# A nanobody against the quinol monooxygenase YgiN

The surface of YgiN covered in this study runs across helices, over a loop and onto a strand, mixing charged side chains with nonpolar ones. The target is a quinol monooxygenase from Eubacteriales, possibly one domain of the full protein, and the binder is a 112-residue nanobody.

Target sequence: MIIDLIKFTAKTDCIDSAIRAMKTQTAQNRRDEGCLMSHVFQSGRNPAELYMLLGWENREALEKHLAAPHDAEFRADMDDKIAGPPEFFDWTQLV

Starting nanobody: EVQLVESGGGLVQAGGSLRLSCVASGIDNISDVMAWYRQPPGNERDWVATIAGEVTAYADSVKGRFTVSRDNAKNTLYLQMNSLEPEDTATYYCWDLDRFIWGQGTLVTVSS

All structures and binding outcomes here are computational estimates, and none has been measured. Residues are numbered sequentially along each chain, without an antibody numbering scheme. Each variant is built on, and compared with, the best design so far, called the incumbent. The first incumbent is the starting nanobody, which the model cannot place reliably on the target.

## 1. Position 55

Given V to R at position 55, the model expects diminished binding. The swap replaces a small nonpolar CDR2 side chain with a long cation. Neither version has a dependable placement, so contacts cannot explain the decline, and the valine stays.

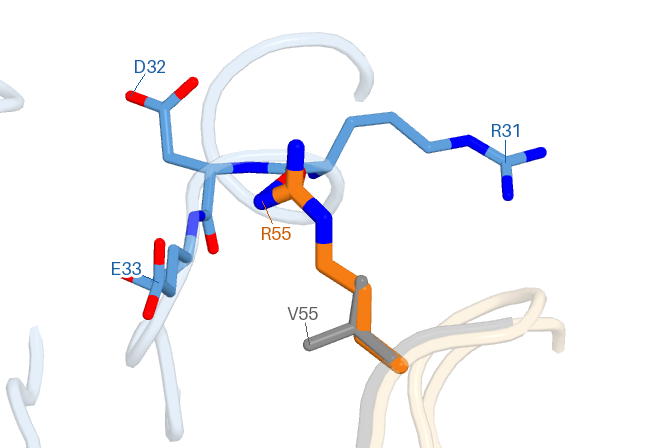
V to R at position 55 near target R31, D32 and E33, with the old binder laid onto the new pose; old side chains are gray, new ones orange and target residues blue. Only one of the repeated predictions is pictured each time, with dashes for its possible hydrogen bonds; the text follows the consensus of the predictions, so the two can differ.

## 2. Positions 33, 53 and 57

For V to A at position 33, G to L at position 53 and A to P at position 57, predicted binding moves downward. These swaps trim CDR1 and add bulk and rigidity to CDR2. The pose remains uncertain, and the set is dropped.

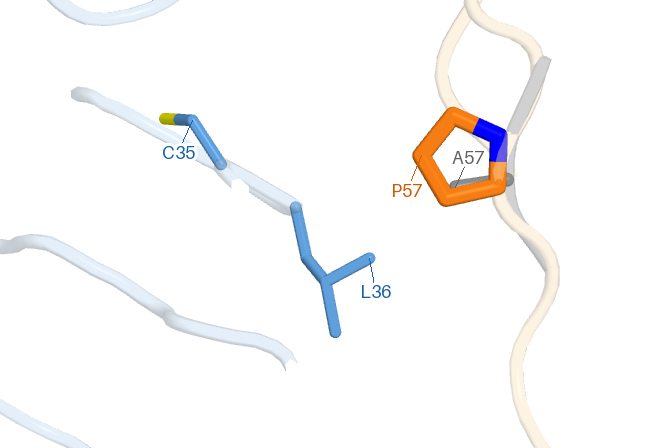
A to P at position 57 near target C35 and L36, with the old binder laid onto the new pose.

## 3. Positions 95, 97 and 100

The variant with W to F at position 95, L to W at position 97 and F to H at position 100 should bind less tightly than the incumbent. Rearranging the aromatic rings of CDR3 yields no trustworthy interface, and the start is retained.

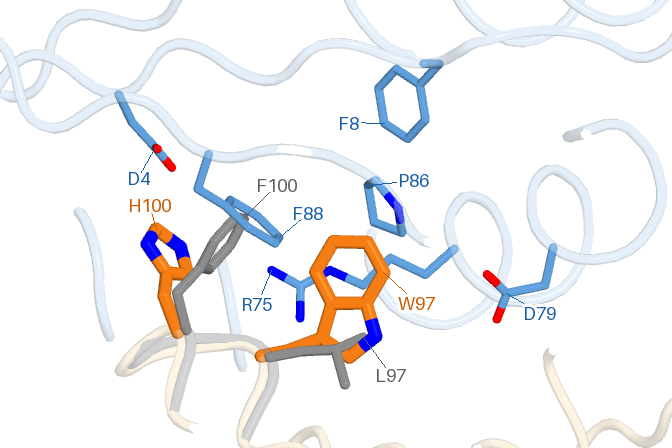
F to H at position 100 and L to W at position 97 near target R75, D79 and F88, with the old binder laid onto the new pose.

## 4. Positions 52, 54 and 97

If A to H at position 52, E to R at position 54 and L to D at position 97 are made, the nanobody is predicted to bind worse. Two CDR2 side chains grow and CDR3 gains an acid, but the placement is still too doubtful to suggest a cause. None is kept.

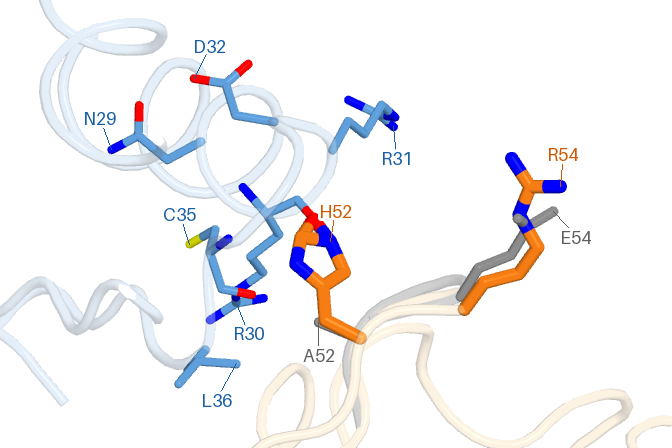
A to H at position 52 and E to R at position 54 near target R30, R31 and D32, with the old binder laid onto the new pose.

## 5. Position 52

With A to P at position 52, computed affinity declines relative to the incumbent. Proline restricts the CDR2 backbone and removes an amide hydrogen, though without a settled pose neither effect can be blamed. The alanine remains.

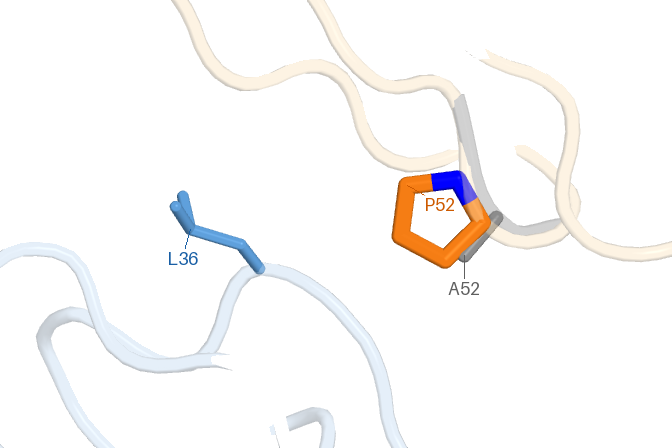
A to P at position 52 near target L36, with the old binder laid onto the new pose.

## 6. Position 100

With F to W at position 100, the modelled interaction benefits greatly. The nanobody now docks convincingly. In CDR3, W100 lies against the target's R75, D79, I82, P85 and P86, where helix gives way to loop, and forms a hydrogen bond to D79.

Tryptophan offers a broader face than phenylalanine and a ring NH that can donate to a carboxylate. That combination plausibly suits a nonpolar patch edged by an acid. This variant becomes the incumbent.

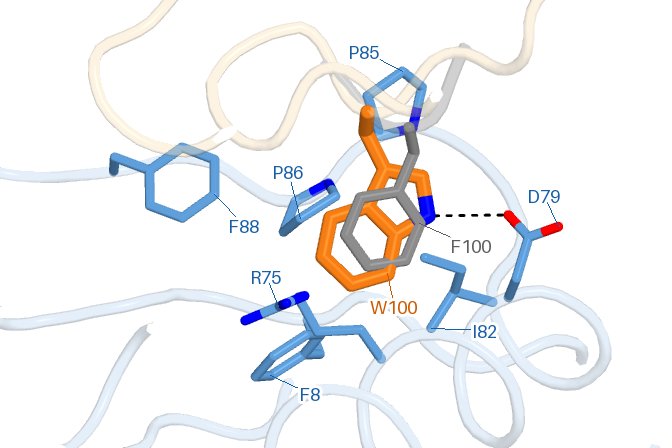
F to W at position 100, with target R75, D79, I82, P85 and P86.

## 7. Positions 32, 99 and 100

Given D to E at position 32, R to Y at position 99 and W to D at position 100, the model expects sharply diminished binding. The reliable pose disappears. An aspartate in place of W100 would forfeit the ring's packing and face the like charge of target D79. That is a likely cause, though it is not isolated, and the variant is discarded.

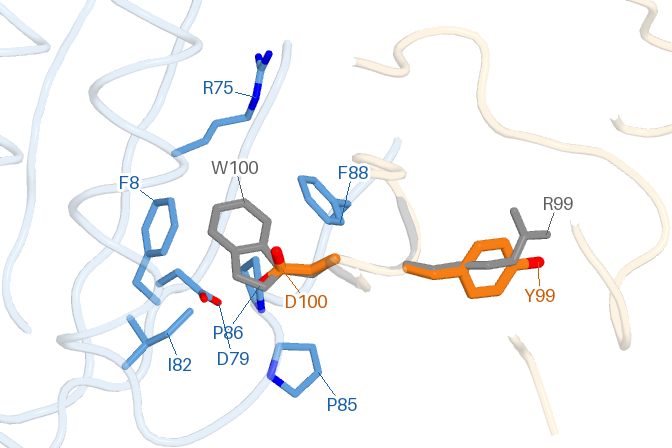
W to D at position 100 and R to Y at position 99 near target R75, D79 and P85, with the variant laid onto the earlier design's pose.

## 8. Position 98

For D to F at position 98, predicted binding moves upward. The CDR3 aspartate only grazes F88 on the target's strand, whereas the phenylalanine rests against it. An aromatic ring is probably a better neighbor for F88 than a carboxylate that prefers water. Binder F98 joins W100 in the incumbent.

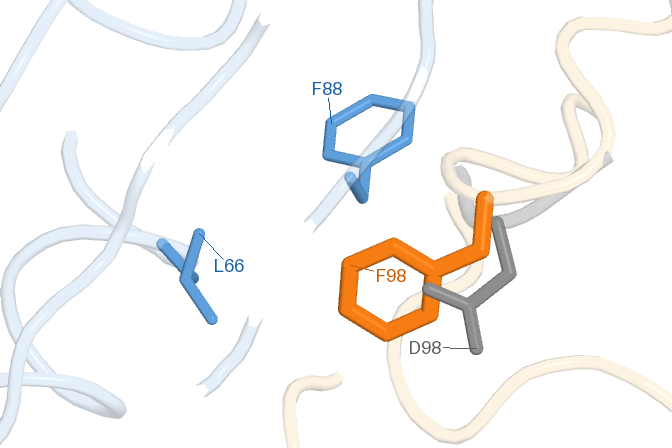
D to F at position 98, with target L66 and F88.

## 9. Positions 53, 98 and 99

The variant with G to A at position 53, F to L at position 98 and R to K at position 99 should bind far less tightly than the incumbent. Binder L98 scarcely reaches target F88, and binder L97 loses its hold there too. K99 brushes target P85 as the arginine does.

Binder A52 and A53 gain contact with target E63, and binder W95 with target A76 and D79. The weaker packing around F88 may outweigh these gains, but the swaps cannot be separated, and all are dropped.

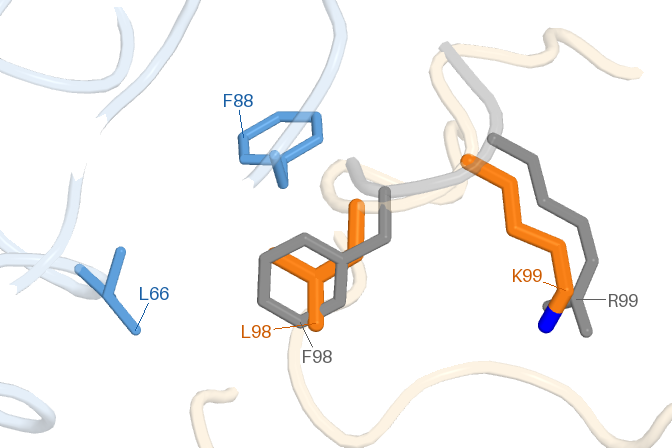
F to L at position 98 and R to K at position 99, with target L66 and F88.

## 10. Position 55

If V to E at position 55 is made, the nanobody is predicted to bind about equally well. The valine sits against the target's E63, K64 and A67. Glutamate keeps E63 and K64, gives up A67 and approaches the like charge of target E60. The site seems to tolerate this without rewarding it, so V55 stays.

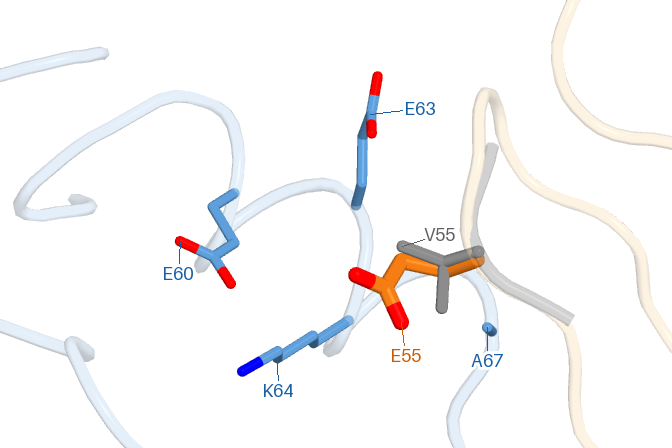
V to E at position 55, with target E60, E63, K64 and A67.

## 11. Position 32

With D to E at position 32, computed affinity is roughly on par with the incumbent. Either acid in CDR1 lies close to target E63, so the longer side chain presumably leaves any repulsion in place. Binder D32 is retained.

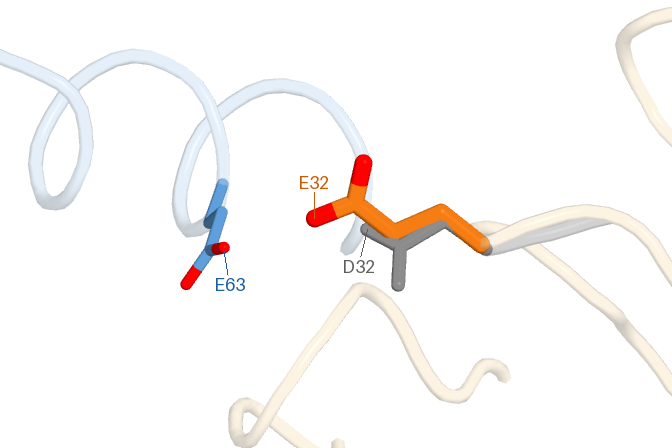
D to E at position 32, with target E63.

## 12. Positions 54, 57 and 97

With E to S at position 54, A to K at position 57 and L to I at position 97, the modelled interaction benefits. Binder S54 skims target E63, as the glutamate does, and K57 preserves contact with target A67. I97 stays against target R75 but releases F88. Meanwhile binder A52 settles onto target E63, and binder W95 onto target A76 and D79.

Removing an acid near E63 may help, although no single swap can take the credit. All three pass into the new incumbent.

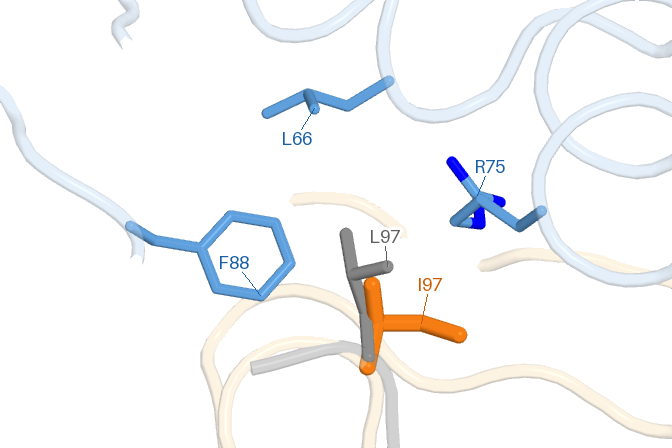
L to I at position 97, with target L66, R75 and F88.

## 13. Position 52

Given A to F at position 52, the model expects greatly diminished binding. The alanine nestles against the target's helical E63, L66 and A67, while the phenylalanine variant cannot be placed with confidence. There is probably too little room for a ring, and A52 stays.

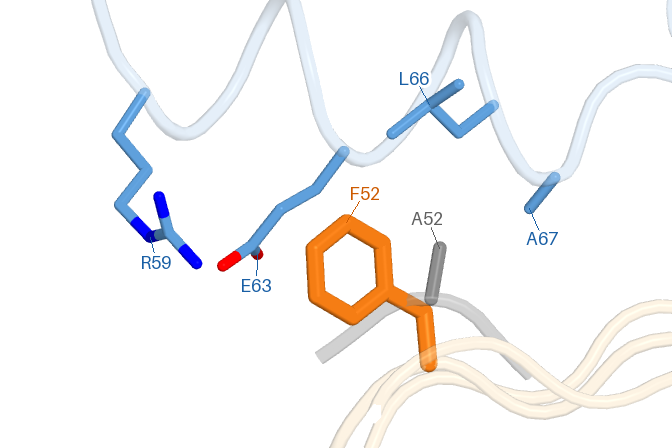
A to F at position 52, with target E63, L66 and A67.

## 14. Positions 53, 97 and 99

For G to S at position 53, I to T at position 97 and R to G at position 99, predicted binding moves steeply downward. Binder S53 presses closer to target E63 and T97 still meets target R75, but G99 makes no lasting contact. Binder A52 slips from E63, and binder W95 from R75. This loosening may matter, though it cannot be traced to one swap. The incumbent stands.

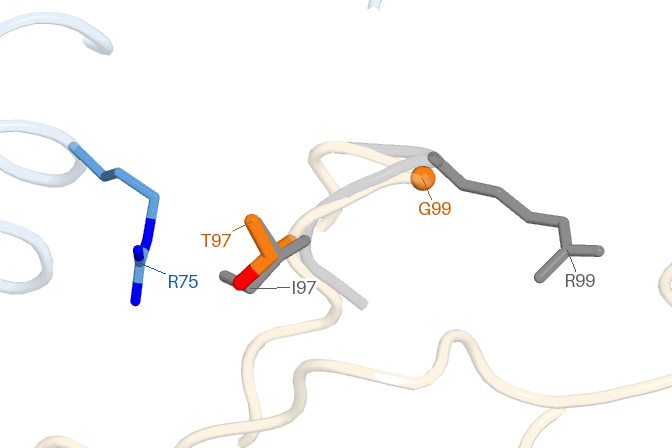
I to T at position 97 and R to G at position 99, with target R75.

## 15. Position 98

The variant with F to I at position 98 should bind far less tightly than the incumbent. Isoleucine still lies against target F88, although binder A52 loses target A67. These contacts hardly account for so large a fall. A flat ring may seat the nanobody in a way that a branched chain cannot, and F98 remains.

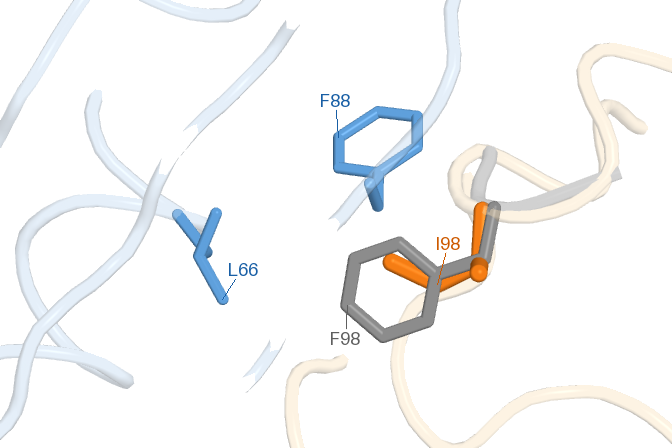
F to I at position 98, with target L66 and F88.

## 16. Positions 54, 57 and 100

If S to K at position 54, K to A at position 57 and W to F at position 100 are made, the nanobody is predicted to bind much worse. Its placement becomes uncertain again. Phenylalanine cannot supply W100's hydrogen bond to target D79, which makes that swap the leading suspect in light of variant 6. The CDR2 swaps may contribute, and none is kept.

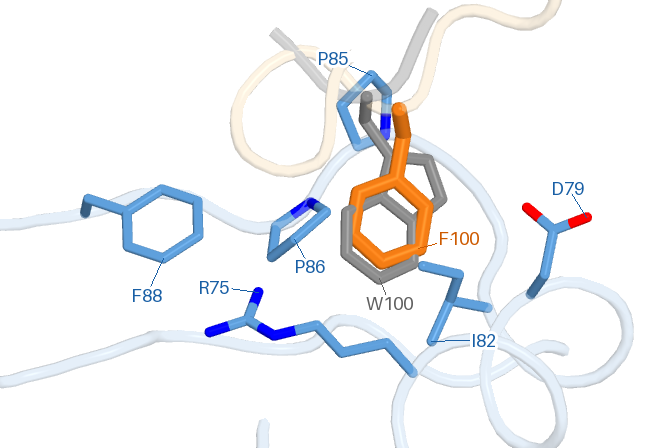
W to F at position 100, with target R75, D79, I82, P85, P86 and F88.

## 17. Position 99

With R to T at position 99, computed affinity declines steeply. Both side chains only brush target P85, and elsewhere binder V55 loses target A67. The contacts leave the size of the effect unexplained. Arginine may support the shape of CDR3 or offer useful charge, and it stays.

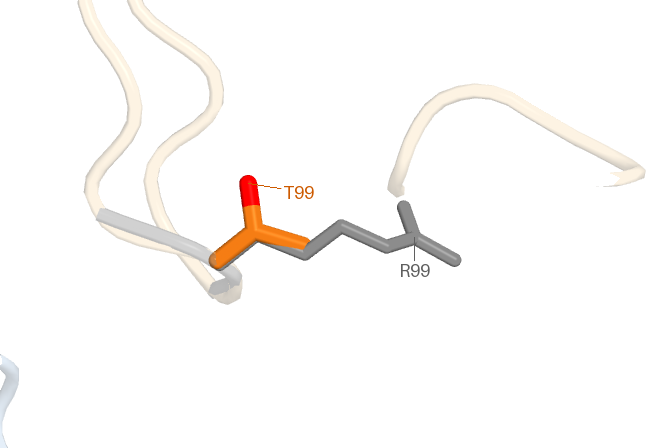
R to T at position 99, with no target residue near enough to draw.

## 18. Positions 98, 99 and 100

With F to E at position 98, R to Y at position 99 and W to F at position 100, the modelled interaction suffers badly. No dependable pose survives. The swaps remove the ring beside target F88, the arginine and the hydrogen bond from W100 to target D79. Any of these losses could contribute, and the set is dropped.

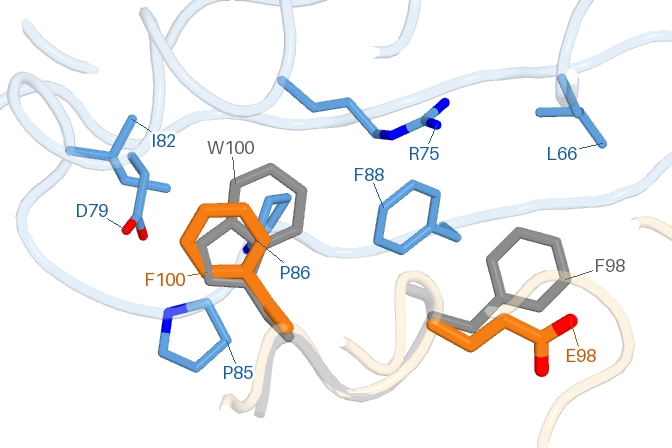
W to F at position 100 and F to E at position 98 near target L66, D79 and F88, with the variant laid onto the earlier design's pose.

## 19. Position 100

Given W to L at position 100, the model expects severely diminished binding. The tryptophan spans the target from R75 to F88, whereas the leucine variant fails to dock reliably. Nonpolar character alone seems insufficient without the broad ring and its hydrogen bond, and W100 is retained.

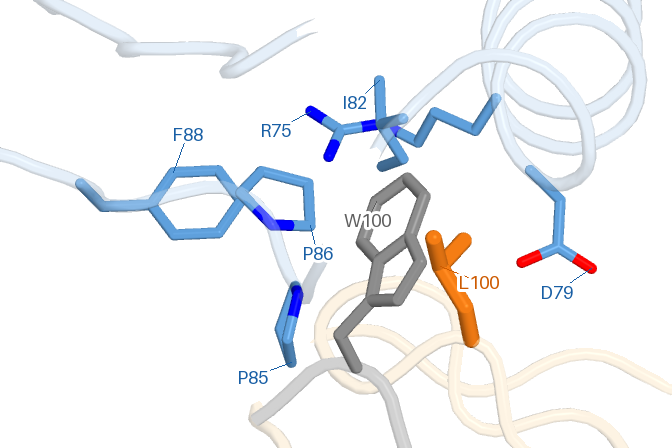
W to L at position 100, with target R75, D79, I82, P85, P86 and F88.

## What the target asks of a binder

The best design is variant 12, which carries S54, K57, I97, F98 and W100. Its interface is modelled with confidence, and its predicted binding is far better than that of the start.

Final nanobody: EVQLVESGGGLVQAGGSLRLSCVASGIDNISDVMAWYRQPPGNERDWVATIAGSVTKYADSVKGRFTVSRDNAKNTLYLQMNSLEPEDTATYYCWDIFRWIWGQGTLVTVSS

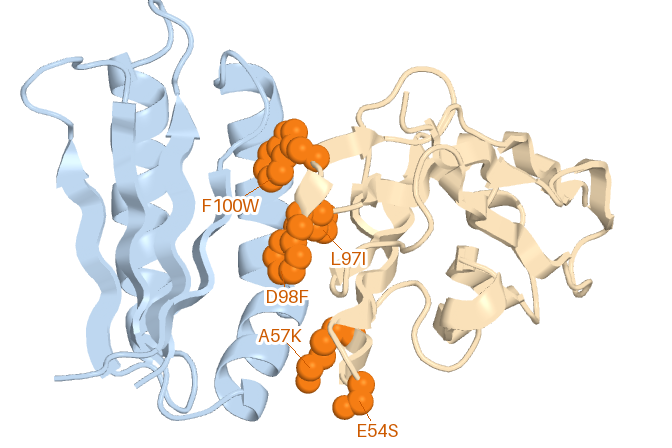
The final complex, with the target pale blue, the binder pale orange and side chains that differ from the start as orange spheres.

Above all, the predictions favor tryptophan at binder position 100, covering the target's R75, D79, I82, P85, P86 and F88 and hydrogen bonding to D79. They also favor phenylalanine at 98 against target F88, a small alanine at 52 against target E63, L66 and A67, and arginine at 99 despite its slight contact. Binder S54, K57 and I97 are supported only as a group.

Other contacts complete the modelled interface, though their individual worth is untested. Binder W95 lies along target R75, A76 and D79, while binder V33 and T50 meet target L66 and A67 respectively. From the framework, Y37 hydrogen bonds to the backbone of target A72, W47 covers target P69 and A72, and W102 hydrogen bonds to target D79.

Glutamate is tolerated at binder positions 32 and 55 without predicted gain. The predictions argue against a smaller side chain at 100, an aliphatic or acidic one at 98, bulk at 52 and the loss of arginine at 99.